Reading a nanobody interface on a thioredoxin family protein

The target is a thioredoxin family protein from Bacteroidota. Its site brings together the edge of a sheet, the ends of two helices and neighbouring loops, including the C-terminal tail.

Target sequence: MTPETLSELKNNEPAVMLYFHNDVCGVCKVLWPKVEALMRERFPLIKVVRVDANESRELAGQIQMMSIPGLLLYMDGHEYYRGNGMVSMSQMEEQIARPYHLMFDQA

Starting nanobody: QVQLVESGGGLAKPGGSLRLSCVATGTIDRIIRMGWYRQAPGKDRELVAEIGALGPTNYADSVKGRFTISRDDAKNAVYLQMSDLKSEDTAVYYCNIVTFNTNPADRRKYSYWGQGTRVTVSS

Computed backbone of the complex, before any changes:
Amino acid sequence: MTPETLSELKNNEPAVMLYFHNDVCGVCKVLWPKVEALMRERFPLIKVVRVDANESRELAGQIQMMSIPGLLLYMDGHEYYRGNGMVSMSQMEEQIARPYHLMFDQA
Amino acid sequence: QVQLVESGGGLAKPGGSLRLSCVATGTIDRIIRMGWYRQAPGKDRELVAEIGALGPTNYADSVKGRFTISRDDAKNAVYLQMSDLKSEDTAVYYCNIVTFNTNPADRRKYSYWGQGTRVTVSS
Repeated sequence: MTPETLSELKNNEPAVMLYFHNDVCGVCKVLWPKVEALMRERFPLIKVVRVDANESRELAGQIQMMSIPGLLLYMDGHEYYRGNGMVSMSQMEEQIARPYHLMFDQA
Repeated sequence: QVQLVESGGGLAKPGGSLRLSCVATGTIDRIIRMGWYRQAPGKDRELVAEIGALGPTNYADSVKGRFTISRDDAKNAVYLQMSDLKSEDTAVYYCNIVTFNTNPADRRKYSYWGQGTRVTVSS
């Protein structure tokens, strides 16, 4: 993933989550199924994109994603959540829920 | 389909005020962003102000401190309060609304534009 590809994603999707990983990250392999399930079940309007950190070094540098697994949520082009792979699923859900419902549960 | 109804344009003196309104009607899924653009004769259309669903605003440098954008999601409406008007604010002002369709078969953004409302600032 490049900075240009991220810009296109942010232009096309109201909400985007990046999941930074690589081939040798054991924690990434354990965390991904939990993140995938939570996002699919609770936040289906957020587009989730897996990002190989080894192939995305320019992007990682520009957005200051310095460790993996890394999570980064953009909503309407602005950062609303950032975490490393040692995050609580319940704390992540709690932080995402309010901006998600404000954006997608309009009256 | 989505229809935009603009109002509030007209003639103003320098230093005066106008309030533009735009109401969206029709089949509307989610409104992600609402905004105002303007086009003066012989110039390209330019962003004046926009407001996102979560509240962040963006203003052209030329209108910062003089114009205020707001939205009312219950009415699907966006407003532009124009104060301290100048001759260079003379233009046709266009409402813009960006929606997101959540239907899996057609999950994408759509952009809708009003027909424009004329603002003339002259002594």

Residues are numbered sequentially along each chain, without an antibody numbering scheme. The binder's CDR1 lies near target P14, F104 and Q106, its CDR2 meets target M75, D76, H78, Y80, P99, L102 and M103, and its CDR3 reaches target N11 through P14 and L45. All structures and binding effects here are model predictions, so experiments might tell a different story.

1. Binder G52, in CDR2, only grazes target D76. Does binding get worse or better with G52→F? Worse, most likely. The variant yields no reliable pose, so there are no new contacts to read. The added bulk may be hard to accommodate in the loop as it stands, and the starting design remains the running best.

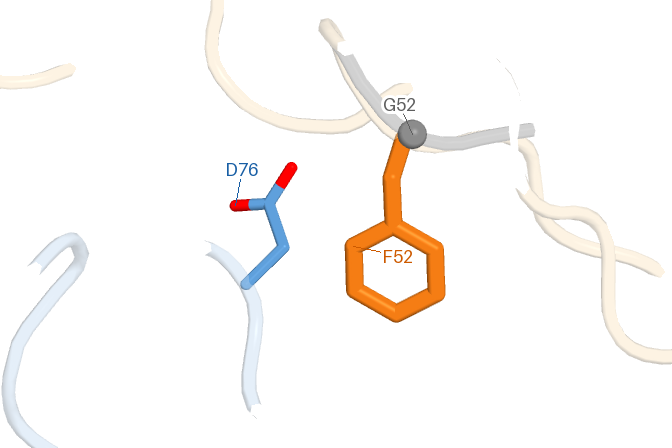
G52→F beside target D76, with the old side chain gray, the new one orange and target residues blue. Each close-up shows one of several predicted models, with close polar atoms joined by dashes; some don't hold up in repeat predictions, and the text doesn't count them.

2. Binder S111, in CDR3, makes no lasting contact with the target. Would S111→D compromise the binder's hold? Unlikely; the predicted hold stays about the same. The aspartate finds no steady partner either, which probably explains the indifference, although binder A53 slips off target M103. Serine stays.

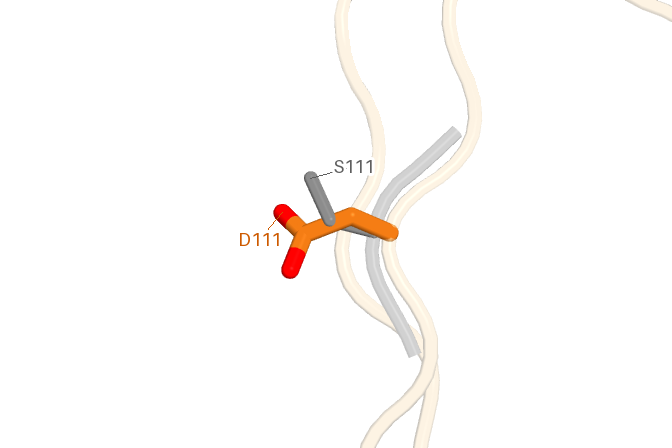
S111→D, with no target residue near enough to draw.

3. Binder P56, in CDR2, rests against target H78. Does the P56→W variant bind less or more avidly than the running best? More avidly, by prediction. Tryptophan keeps H78, reaches target D76 and hydrogen bonds to target Y80, while binder F100 gains contact with target F104. A broad ring with an NH donor seems to suit this sheet edge, and the edit is carried forward.

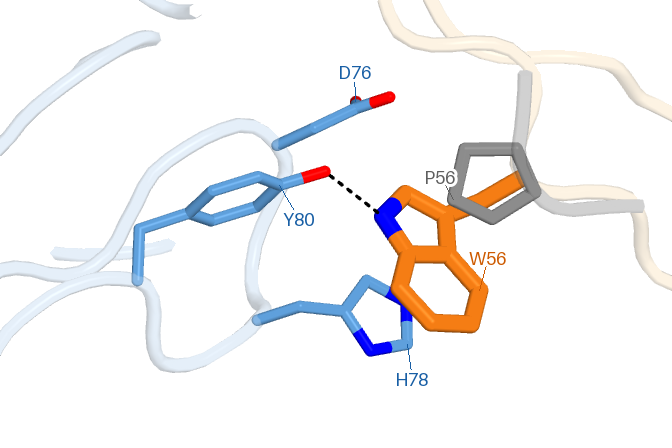
P56→W with target D76, H78 and Y80.

4. With W56 in place, binder G52 still just brushes target D76. What would you predict for target engagement with G52→F now? Probably stronger engagement. The phenylalanine settles against D76, adding surface that glycine cannot offer, and joins the running best. Only position 56 differs from the first attempt, so the value of this edit appears to depend on its neighbour, perhaps because tryptophan steadies the pose.

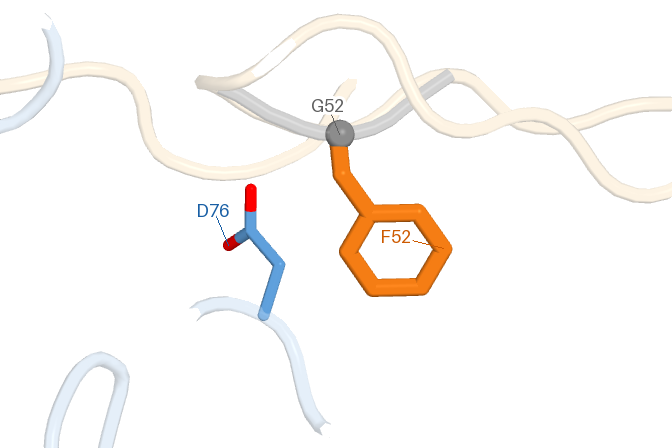
G52→F, in the W56 background, with target D76.

5. Binder W56 lies against target H78 and Y80 and hydrogen bonds to the latter. Does W56→F hurt or help binding? It is predicted to hurt badly. Phenylalanine touches D76, H78 and Y80, but its smaller ring has no donor, and the lost hydrogen bond is a plausible cause. Binder F100 also leaves target F104. Tryptophan stays.

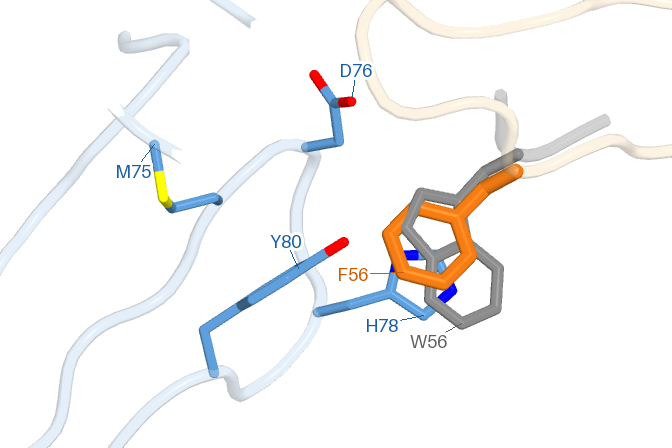
W56→F with target M75, D76, H78 and Y80.

6. Binder A53, in CDR2, touches target M103 and hydrogen bonds through its backbone to target D76. Plainly, does A53→G help or harm binding? It harms predicted binding greatly. The backbone bond survives, but the M103 contact goes with the methyl group. Since that contact also vanished with S111→D at no evident cost, glycine's extra flexibility may be part of the reason. Alanine stays.

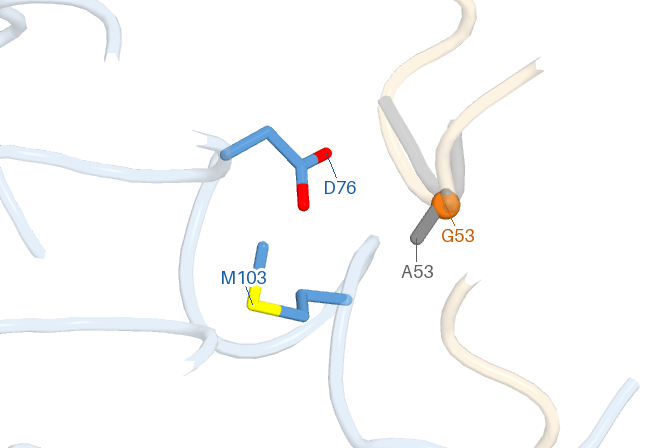
A53→G with target D76 and M103.

7. Binder R30, in CDR1, leans on target F104 and hydrogen bonds to its backbone. Can you tell whether binding gets worse or better with R30→H? Most likely neither. Histidine reproduces both contacts, though binder F100 loses touch with F104. Arginine's length and charge seem dispensable, but the running best is unchanged.

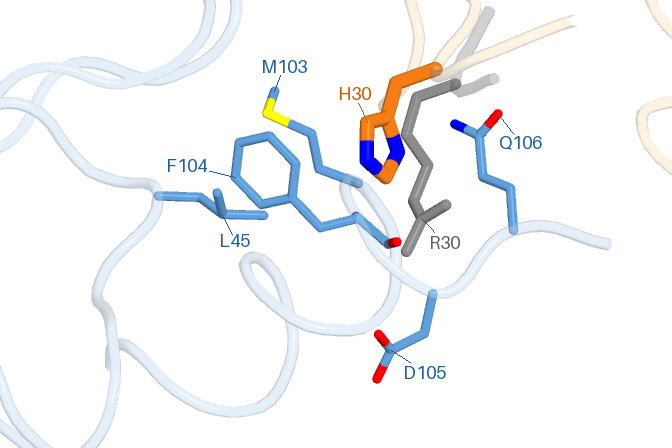
R30→H with target L45, M103, F104, D105 and Q106.

8. Binder F100, in CDR3, sits against target P14 and F104. Would F100→V compromise the hold? Yes, it likely would. Valine touches both residues, but the surroundings shift: binder R30 trades its bond to the F104 backbone for bonds to those of target L102 and M103, binder I32 moves from P14 to M103, and binder A53 loses its bond to target D76. The smaller side chain may fill this space too poorly to keep the loops seated. Phenylalanine stays.

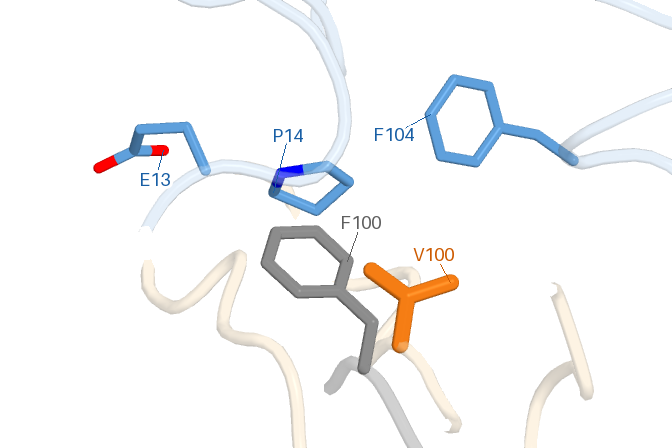
F100→V with target E13, P14 and F104.

9. Binder T102, in CDR3, contacts target L45. Is the T102→N variant a less or more avid binder than the running best? About equally avid, by prediction. The more polar asparagine hardly reaches the leucine, which suggests that this contact contributes little. The edit is not kept.

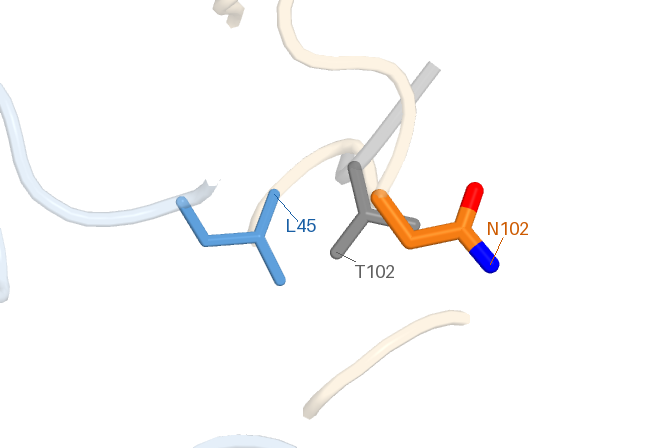
T102→N with target L45.

10. Binder R107, in CDR3, forms a salt bridge with target E13 and a hydrogen bond to the backbone of target L45. What follows for engagement from R107→S? Probably no real change. Serine loses both interactions and only skims L45, while binder R30 shifts its hydrogen bonding from the backbone of target F104 to those of L102 and M103. That shift may compensate, or the salt bridge may be worth little, as is common where water competes. Arginine stays.

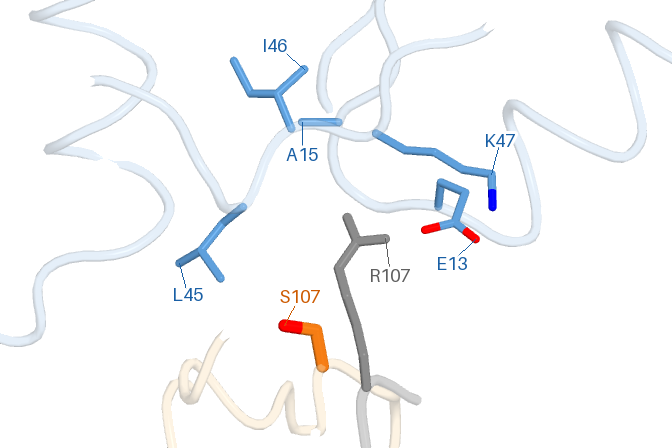
R107→S with target E13, A15, L45, I46 and K47.

11. Return to binder F100, against target P14 and F104. Would you say F100→Y hurts or helps binding? Neither, as modelled. Tyrosine keeps both contacts, although binder R107 loses its links to target E13 and L45. Set beside the valine variant, this suggests that an aromatic ring matters here and a hydroxyl is merely tolerated. Phenylalanine stays.

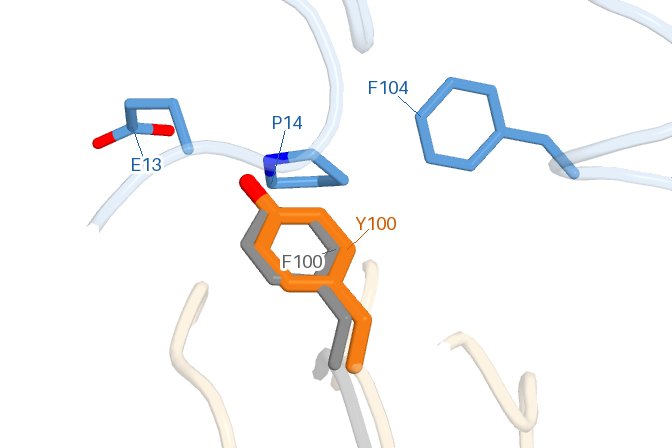
F100→Y with target E13, P14 and F104.

12. Binder R30 still lies on target F104 and bonds to its backbone. Put plainly, does R30→V help or harm binding? It is predicted to help. Valine gives up the hydrogen bond but stays on F104; binder D73, in the framework, now meets target Q106, while binder F100 leaves F104. A compact nonpolar group may suit the phenyl ring better than arginine or histidine does. V30 is carried forward.

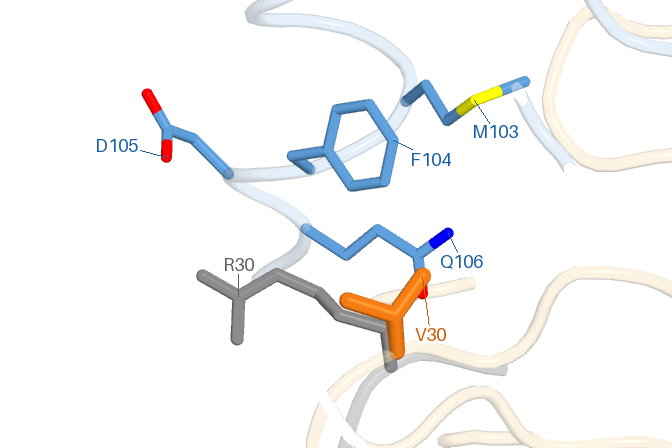
R30→V with target M103, F104, D105 and Q106.

13. Binder V30 touches only target F104. Does binding get worse or better with V30→Q? Much worse, most likely. Glutamine touches target F104 and Q106 and hydrogen bonds to both backbones, while binder D73 loses Q106. The contacts alone do not explain so large a drop; perhaps the new bonds fail to repay the cost of stripping water from a flexible polar side chain. Valine stays.

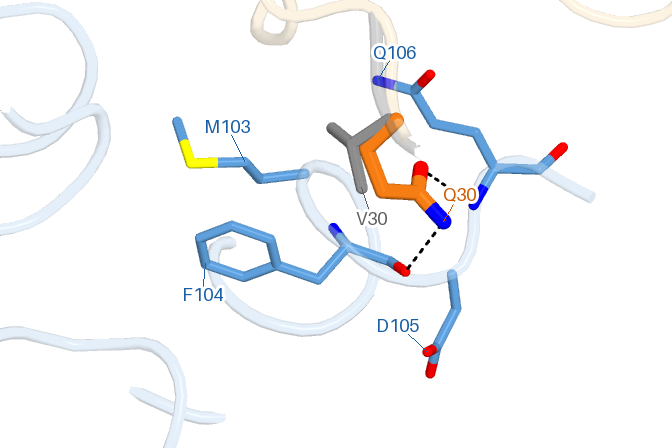
V30→Q with target M103, F104, D105 and Q106.

14. Binder I31, in CDR1, hydrogen bonds through its backbone to target Q106. Would I31→L compromise the hold? Unlikely; it probably stays about the same. Leucine keeps the bond, as one might expect of a main-chain interaction, though binder L54 loses contact with target P99. The edit is not kept.

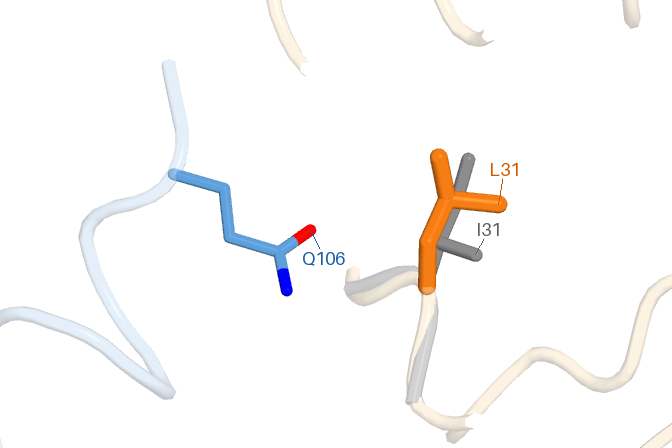
I31→L with target Q106.

15. Binder L54, in CDR2, nestles among target M75, D76, Y80, P99, L102 and M103, with a backbone hydrogen bond to D76. Does the L54→F variant bind less or more avidly than the running best? Far less avidly, by prediction. Phenylalanine retains the bond and the same neighbours, losing only the packing against D76. So small a change in contacts hardly explains the loss, but a larger, flat ring may fit this mostly nonpolar pocket poorly. Leucine stays.

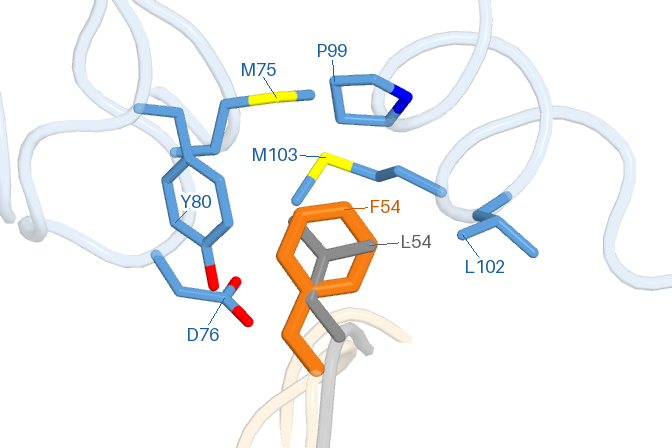
L54→F with target M75, D76, Y80, P99, L102 and M103.

16. Binder W56 covers target D76 and H78 and hydrogen bonds to target Y80. What do you predict for engagement with W56→T? Probably much weaker engagement. Threonine touches only H78; it has a hydroxyl, but is apparently too short to reach Y80. Together with proline and phenylalanine, it suggests that this position needs both reach and a donor. Tryptophan stays.

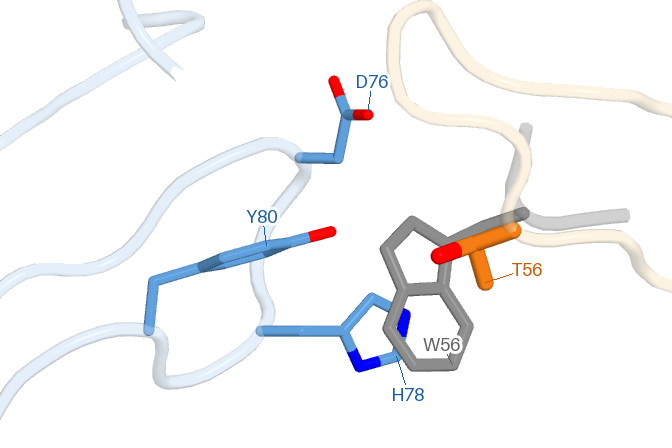
W56→T with target D76, H78 and Y80.

The best design overall carries R30→V, G52→F and P56→W. It is predicted to bind far better than the starting nanobody, and its interface is modelled with confidence.

Final nanobody: QVQLVESGGGLAKPGGSLRLSCVATGTIDVIIRMGWYRQAPGKDRELVAEIFALGWTNYADSVKGRFTISRDDAKNAVYLQMSDLKSEDTAVYYCNIVTFNTNPADRRKYSYWGQGTRVTVSS

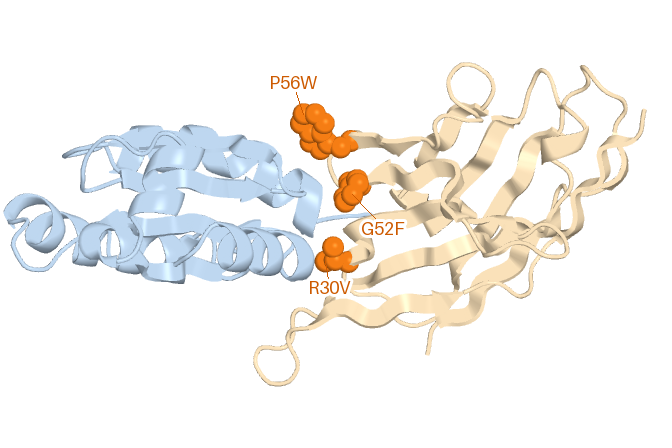
The final complex, with the target pale blue, the binder pale orange and the side chains that differ from the start as orange spheres.

What, then, does this target want? The predictions favor an interface carried by the binder's CDR2: leucine at 54 in the pocket around target M75, Y80, L102 and M103, alanine at 53 beside target M103, and tryptophan at 56 covering target H78 and bonding to Y80. Phenylalanine at 52 adds packing against target D76, but is favored only with that tryptophan present. Outside CDR2, they favor a compact nonpolar side chain at binder position 30 against target F104, and an aromatic ring at 100 against target P14. Binder positions 31, 102, 107 and 111 tolerate the substitutions tried. The predictions argue against glycine at 53, phenylalanine at 54, smaller replacements for the tryptophan at 56, valine at 100 and glutamine at 30, where extra hydrogen bonds bring no expected gain in binding.